Researcher: A tryptophan sits among the strands of this site on a ribosomal protein L7/L12 C-terminal domain-containing protein from Streptomycetaceae.

The target: MEELVVESVRYSAPCVDCGAQLECWGVHGLIGGSLRWDVESVCSACGQATADCGQDLPARLRDRLLADHGPATLRLPNPPVERVTVMRVLRAELSLGLTEAKAVAGQVLAGAYSGTLPEVEALARKLREAGVEAVAARP

The starting nanobody: QLQLVESGGGLVQAGGSLRLSCTASGSVVAWGWFRQGPGKEREFVAYIWGRVGSAYYADSVKGRFTISRDNAKNTLYLQMNSLKSEDTAVYYCAAVSYRGGKDYVVWGKGTRVTVSS

Predicted starting complex, target first:
């Protein structure tokens, strides 16, 4: 069953044009099997509104989401005997080399892998599709 | 507590049209439509984000369905055109509510759409 997974954050930032405060609303979501982000901003002084969106989560928005919600963790309740399936999924989904995939697989198996809730759920779904029981645990 | 009430479902012939409505009792971060066909898992249909209104569609409905909203009525719409028998499902409204620094997903009870040949 496809679940809707979203985290949002509201914050202020300096307006590069006038120096006043932007009122910002950032969203990260897993919808229809795809990770997406959106940021809407309104300048309190000049009233200009902007929006930006994409797939690859910008680092600053990611940091704000993690600070506000806390990191979600990836758990494998019944870890597989063979690590190869976990490594294959991690390499594909995170674009990792073999050495990196070994390190990250160790983190996943130890319950130490974390991220935004949409990120962790996306990875958990790919692991489940590959036959590995996986859960995104909320902070 | 956010509550969602769907309406507009019914029986329609293939090739026909329906418009679904979902009225929310409070503010939403984002909202959209999912559906569950007979013997199938619930699947994504369409979703709309934020205040600007970026819309996303499942491939199976692109070009036939249009999601929209009326902020004054706090209502989400799904215009369904060129309906097919495979569109037969219970359609659910789902919304994200932001409260106390956390996001919560709320589901409506659903409205049934039956497409006859």
């Amino acid at each position: 069953m496809e679940e809707l997974v979203v985290e949002s954050v509201r914050y202020s930032a300096p307006c590069v044009d006038c120096g006043a405060q932007l009122e910002c609303w950032g969203v990260h979501g897993l919808i229809g099997g795809s990770l997406r982000w959106d940021v809407e901003s309104v300048c309190s002084a000049c009233g200009q509104a902007t929006a930006d969106c994409g797939q690859d989560l910008p680092a600053r928005l990611r940091d704000r989401l993690l600070a506000d919600h806390g990191p979600a963790t990836l758990r494998l309740p019944n870890p597989p005997v063979e690590r190869v399936t976990v490594m294959r999924v991690l390499r594909a989904e995170l674009s990792l080399g073999l050495t990196e995939a070994k390190a990250v697989a160790g983190q996943v198996l130890a319950g130490a892998y974390s991220g935004t809730l949409p990120e962790v759920e996306a990875l958990a779904r790919k692991l489940r599709e590959a036959g590995v029981e996986a859960v995104a645990a909320r902070p | 507590q956010l509550q969602l009430v769907e309406s507009g479902g019914g029986l329609v012939q293939a090739g026909g049209s329906l418009r679904l409505s979902c009225t929310a009792s409070g503010s939403v971060v984002a909202w959209g439509w999912f559906r569950q066909g007979p013997g199938k898992e619930r699947e994504f249909v369409a979703y709309i984000w934020g205040r600007v209104g970026s819309a996303y569609y499942a491939d199976s409905v692109k070009g036939r369905f249009t999601i929209s909203r009326d902020n004054a009525k706090n209502t989400l719409y799904l215009q369904m055109n060129s309906l097919k028998s495979e569109d037969t499902a219970v359609y659910y409204c789902a919304a994200v509510s932001y409260r106390g620094g956390k996001d919560y997903v709320v589901w409506g009870k659903g409205t049934r759409v039956t497409v006859s040949s």

Modeller: None of these binders has been made or assayed; structures and binding effects alike are predictions. Numbering runs sequentially along each chain, without an antibody scheme, and residues are the binder's unless marked as the target's. Each step starts from the template, the best design so far.

Researcher: If V28I/G53H is made, does binding suffer?

Modeller: Yes, predicted binding suffers. In CDR1, either side chain at 28 only grazes target W25. In CDR2, G53 brushes target E40, while histidine finds no lasting partner. These contacts don't explain the loss.

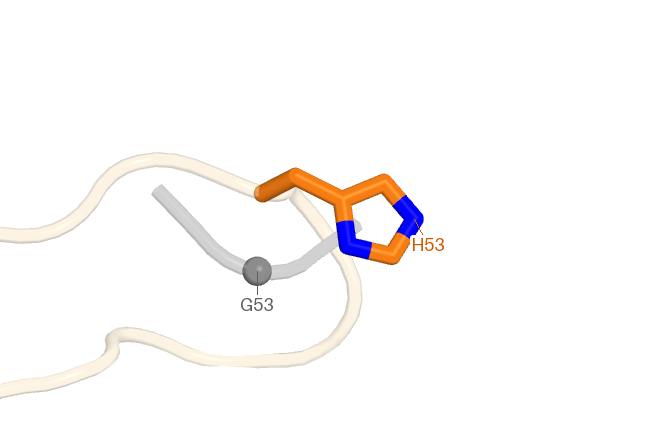
G53H, with the old binder laid onto the new pose, old side chain gray and new orange; target residues, otherwise blue, are too distant to draw. Only one of the repeated predictions is pictured each time, with dashes for its possible hydrogen bonds; the description keeps to bonds found in a majority of the models.

Researcher: Is it true that V96Y, in CDR3, impairs recognition?

Modeller: True, modelled recognition is impaired. Valine rests against L4 and V6 on a target strand. Tyrosine keeps only target V6, and D103 stops packing against target S8, suggesting the ring fits poorly.

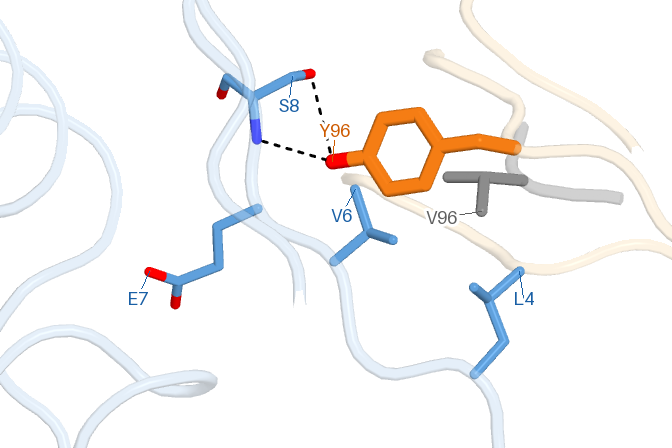
V96Y with target L4, V6, E7 and S8.

Researcher: Should I prioritize G101Y/D103F, both in CDR3?

Modeller: No, predicted binding falls sharply. In the template, G101 skims target H69, while D103 lies against target E7 and S8, hydrogen-bonding to that serine's backbone and side chain. Phenylalanine's ring cannot make such bonds, but the variant cannot be placed reliably, and either change could be responsible.

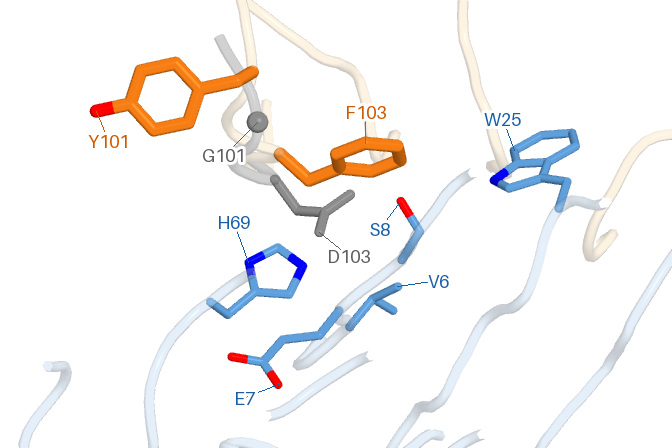
G101Y/D103F laid onto the earlier design's pose, with target V6, E7, S8, W25 and H69.

Researcher: How does V96I alter the interaction?

Modeller: The computed interaction is about the same. Isoleucine, also branched and aliphatic, touches target L4 and V6 just as valine does. The starting design remains the template.

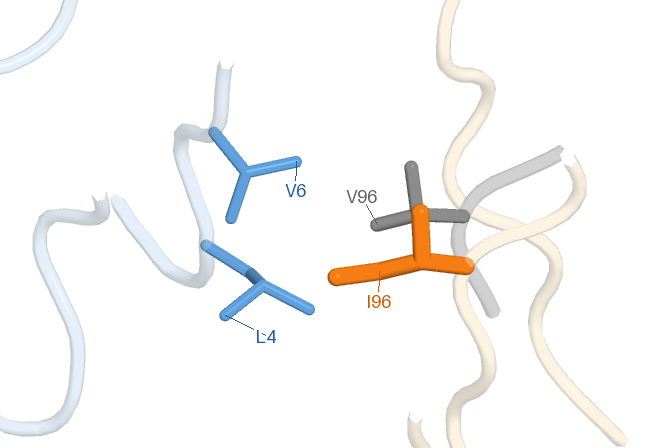
V96I with target L4 and V6.

Researcher: Does V52L/A55P, in CDR2, weaken or strengthen the grip?

Modeller: It strengthens the predicted grip, and both changes enter the template. L52 keeps valine's backbone hydrogen bond and packing with target E40 but leaves target A51, while W49 loses target I31. Neither residue at 55 makes steady contact. The contacts don't explain the gain; proline may stiffen the loop, but its effect isn't isolated.

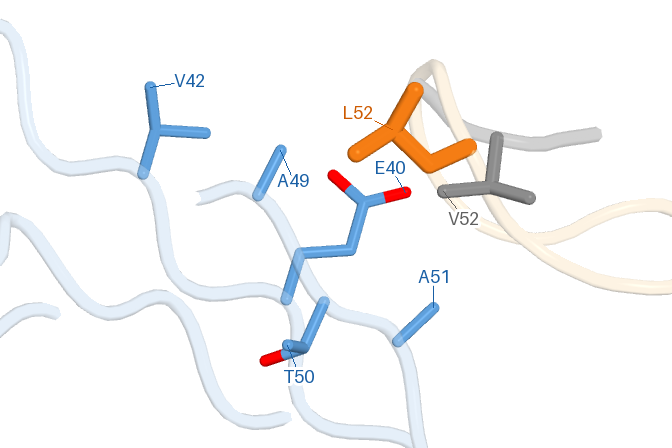
V52L with target E40, V42, A49, T50 and A51.

Researcher: Would binding suffer with G50N/V105F?

Modeller: Yes, heavily, in the prediction. In CDR2, G50 hardly reaches target E40, whereas asparagine presses against it and hydrogen-bonds to target D38. In CDR3, F105 keeps target L4 and adds target E3. Added contacts don't account for a loss, though either larger residue might strain its loop.

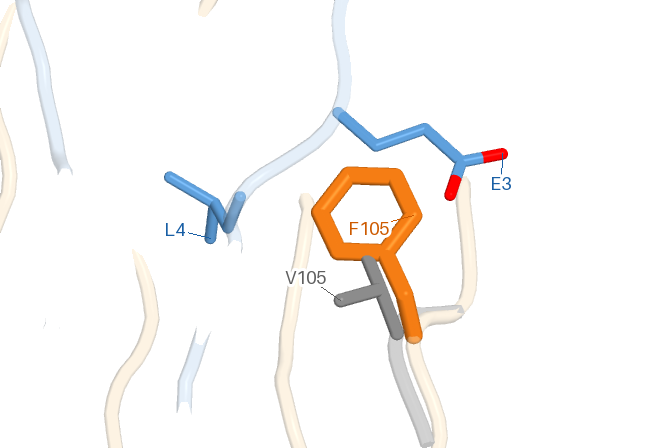
V105F with target E3 and L4.

Researcher: On this template, V96Y impairs recognition: true or false?

Modeller: True, predicted recognition is impaired. Tyrosine retains both target L4 and V6 here. D103, however, gives up target E7 and its hydrogen bonds to target S8, gaining a salt bridge to target R138. The ring may be displacing CDR3.

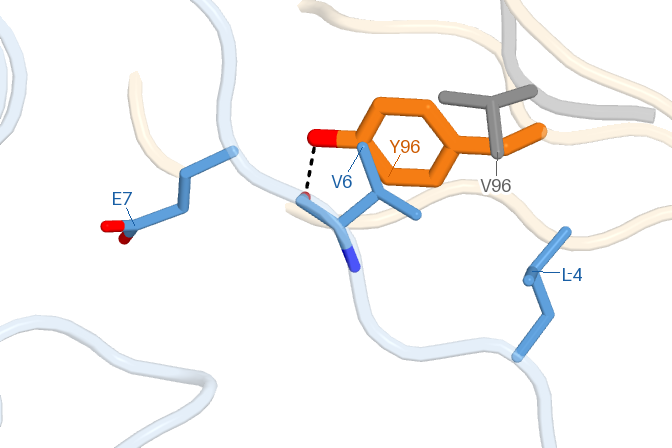
V96Y with target L4, V6 and E7.

Researcher: Does V96W deserve priority?

Modeller: No, expected binding falls. Tryptophan touches target V6 but loses target L4. Since isoleucine is tolerated, shape seems to matter more here than extra hydrophobic surface.

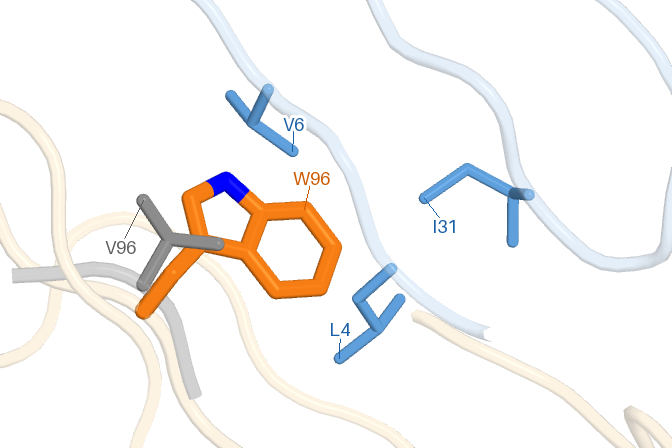
V96W with target L4, V6 and I31.

Researcher: What does W49F, in CDR2, do to the interaction?

Modeller: It enhances the modelled interaction and joins the template. Tryptophan touches target V27 and D38; phenylalanine keeps those and adds target W25, G26, V39 and E40. Y56 also gains target I31. The smaller ring probably settles more closely across the two strands.

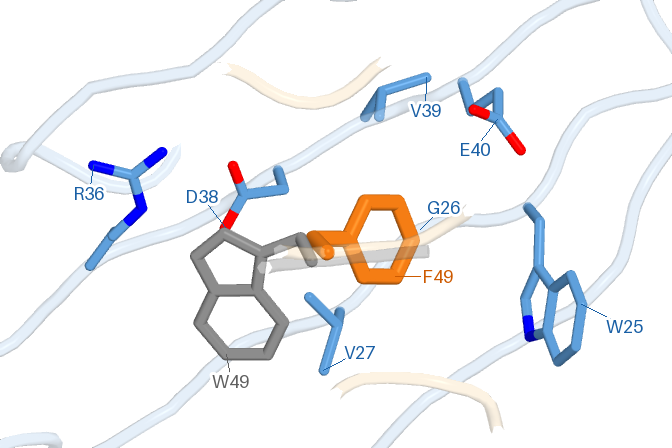
W49F with target W25, G26, V27, D38, V39 and E40.

Researcher: With F49 in place, does V96Y loosen or tighten the grip?

Modeller: It loosens the predicted grip greatly. Tyrosine keeps target V6 but trades target L4 for S8, and D103 again loses target E7 and its hydrogen bonds to target S8. An aromatic ring still appears too bulky.

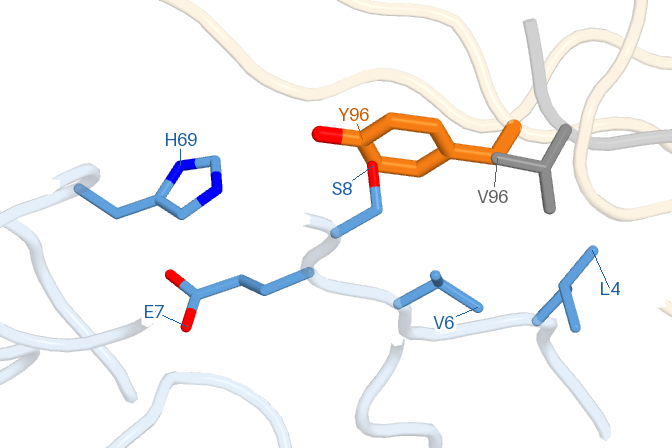
V96Y with target L4, V6, E7, S8 and H69.

Researcher: If L52K is made, does binding suffer?

Modeller: Yes, computed binding drops. The backbone hydrogen bond to target E40 survives, but leucine's packing against target E40 and A49 goes, and Y56 loses target I31. Lysine forms no salt bridge with the glutamate, so nonpolar packing seems more useful here than opposite charge.

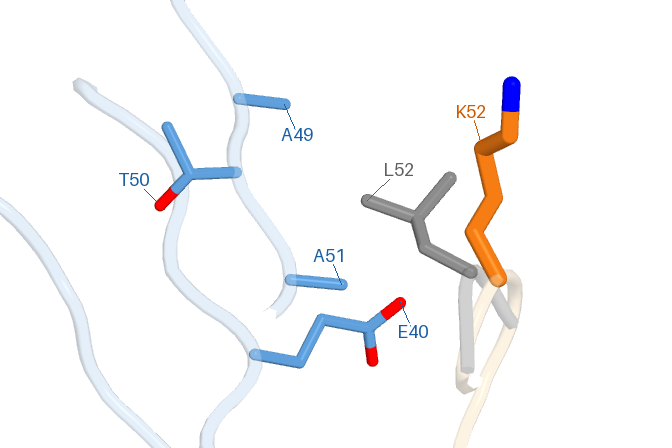
L52K with target E40, A49, T50 and A51.

Researcher: Is it true that Y47D, just before CDR2, impairs recognition?

Modeller: True, as modelled. Tyrosine spans target L4 and I31. Aspartate keeps target I31 and forms a salt bridge with target R36, but lets go of the leucine. Other contacts shift too: F49 gains target G29 and I31 but loses target W25, L52 stops packing against target E40, and Y56 loses target I31. The new charge pair apparently cannot compensate.

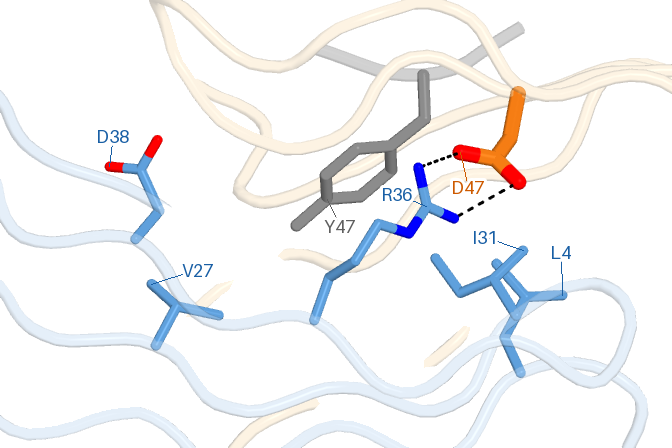
Y47D with target L4, V27, I31, R36 and D38.

Researcher: Should I prioritize Y47K?

Modeller: No, predicted binding falls steeply. Lysine keeps target I31 and pairs with target D38, but loses target L4, while F34 loses target E3 and Y56 loses target I31. Both charges fare poorly despite salt bridges, suggesting this position needs to cover hydrophobic side chains.

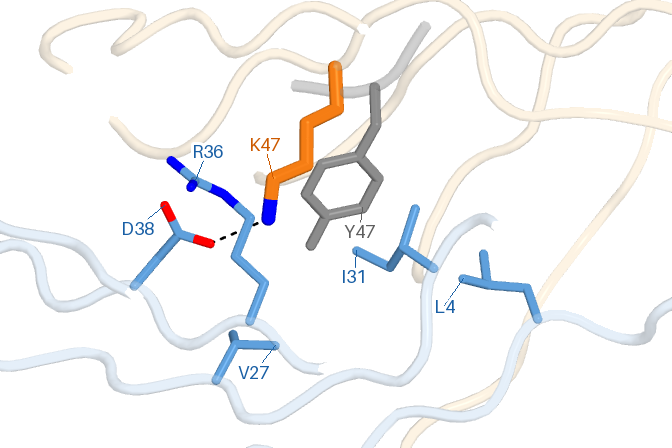
Y47K with target L4, V27, I31, R36 and D38.

Researcher: How does Y98R, in CDR3, alter the interaction?

Modeller: The predicted interaction is enhanced, so R98 enters the template. Tyrosine only brushes target S8 and D68. Arginine hydrogen-bonds to target S8, including its backbone, and to target H69, and forms a salt bridge with target D68. D103 also gains a hydrogen bond to target H69. The long, positive side chain seems suited to linking the strand with these helical residues.

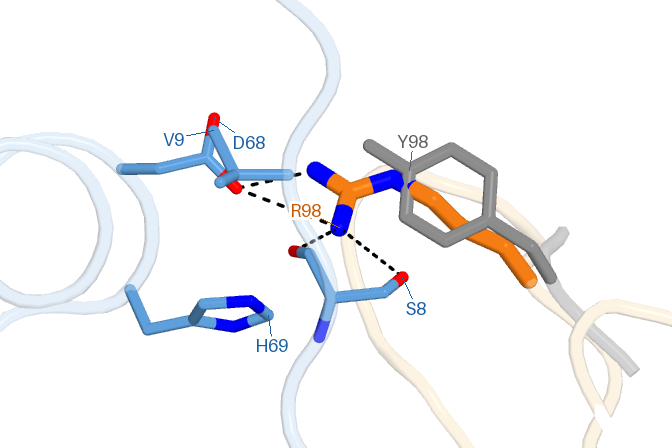
Y98R with target S8, V9, D68 and H69.

Researcher: Does G50K/D103P weaken or strengthen the grip?

Modeller: It greatly weakens the computed grip, leaving no trustworthy binding pose. In the template, G50 grazes target W25 and E40, and D103 hydrogen-bonds to target S8 and H69. Lysine may crowd CDR2, and proline removes the carboxylate while constraining CDR3, but their effects can't be separated.

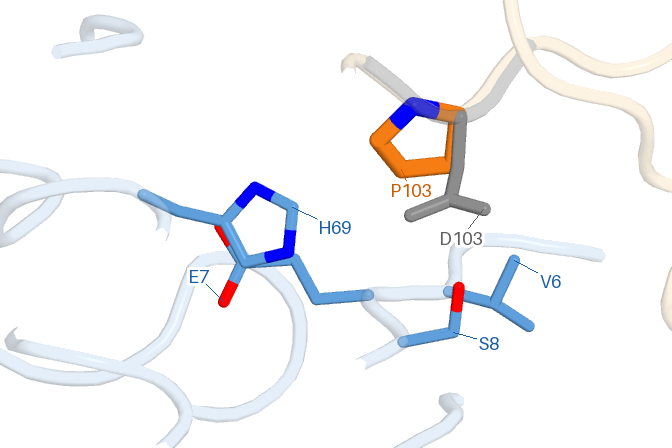
D103P laid onto the earlier design's pose, with target V6, E7, S8 and H69.

Researcher: Would binding suffer with F49R/Y56V?

Modeller: Yes, it is expected to. R49 forms a salt bridge with target D38 and a hydrogen bond to the backbone of target W25, but phenylalanine's broad packing shrinks to target V27 and D38. Just after CDR2, V56 keeps target R36 and loses target I31. Losing either ring could outweigh the gains, which include F44 reaching target E2.

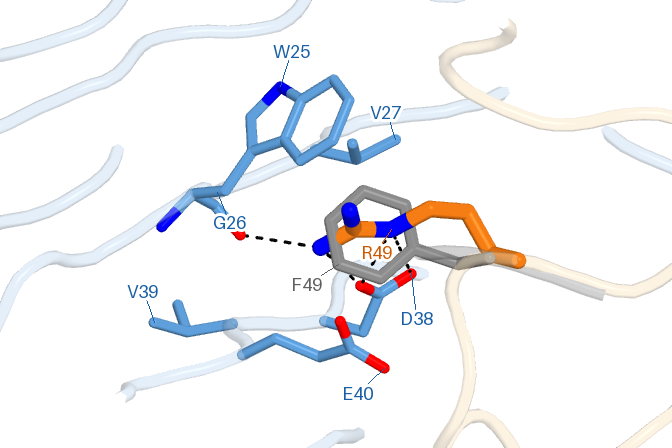
F49R with target W25, G26, V27, D38, V39 and E40.

Researcher: Y56N alone impairs recognition: true or false?

Modeller: True, predicted recognition is impaired. Tyrosine lies against target I31 and R36, whereas asparagine, like valine, reaches only the arginine. Spanning both probably takes a larger side chain.

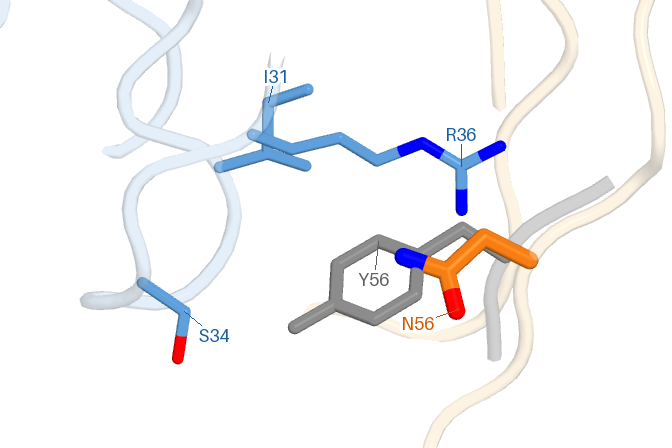
Y56N with target I31, S34 and R36.

Researcher: Which design comes out best overall?

Modeller: The one carrying W49F/V52L/A55P/Y98R. It is predicted to bind far better than the start, with a confidently modelled interface.

Its sequence: QLQLVESGGGLVQAGGSLRLSCTASGSVVAWGWFRQGPGKEREFVAYIFGRLGSPYYADSVKGRFTISRDNAKNTLYLQMNSLKSEDTAVYYCAAVSRRGGKDYVVWGKGTRVTVSS

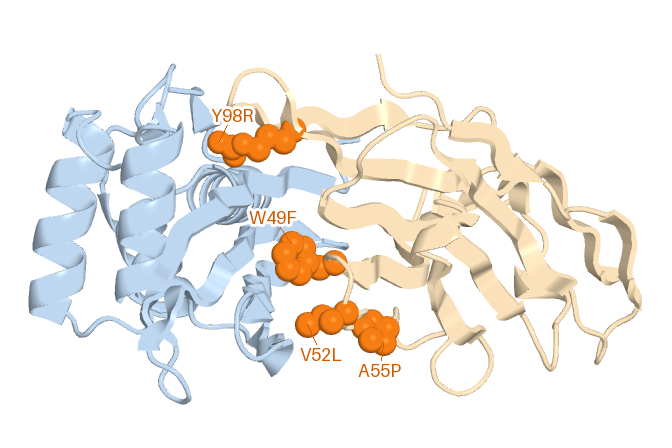
The final complex, target pale blue and binder pale orange, with the W49F/V52L/A55P/Y98R side chains as orange spheres.

Researcher: What does this target want from a binder?

Modeller: The predictions favor well-fitted nonpolar cover over its strands. That means phenylalanine at 49 across target W25 to V27 and D38 to E40, tyrosine at 47 over target L4 and I31, and tyrosine at 56 against target I31 and R36. Valine or isoleucine suits 96, beside target L4 and V6. V29, F34, F44 and V105 complete that surface. R51 and L52 hold target E40 through backbone hydrogen bonds, with leucine favored in combination with P55.

At the polar patch, they favor arginine at 98 and aspartate at 103, both bonding to target S8 and H69, with the arginine also pairing with target D68.

They disfavor aromatics at 96, either charge at 47, lysine at 52 and small side chains at 56. Replacing G50 or D103 looks risky, although that evidence comes only from paired changes. Avoid trading good packing for a salt bridge: the favored charge, R98, replaces a side chain that hardly engages the target.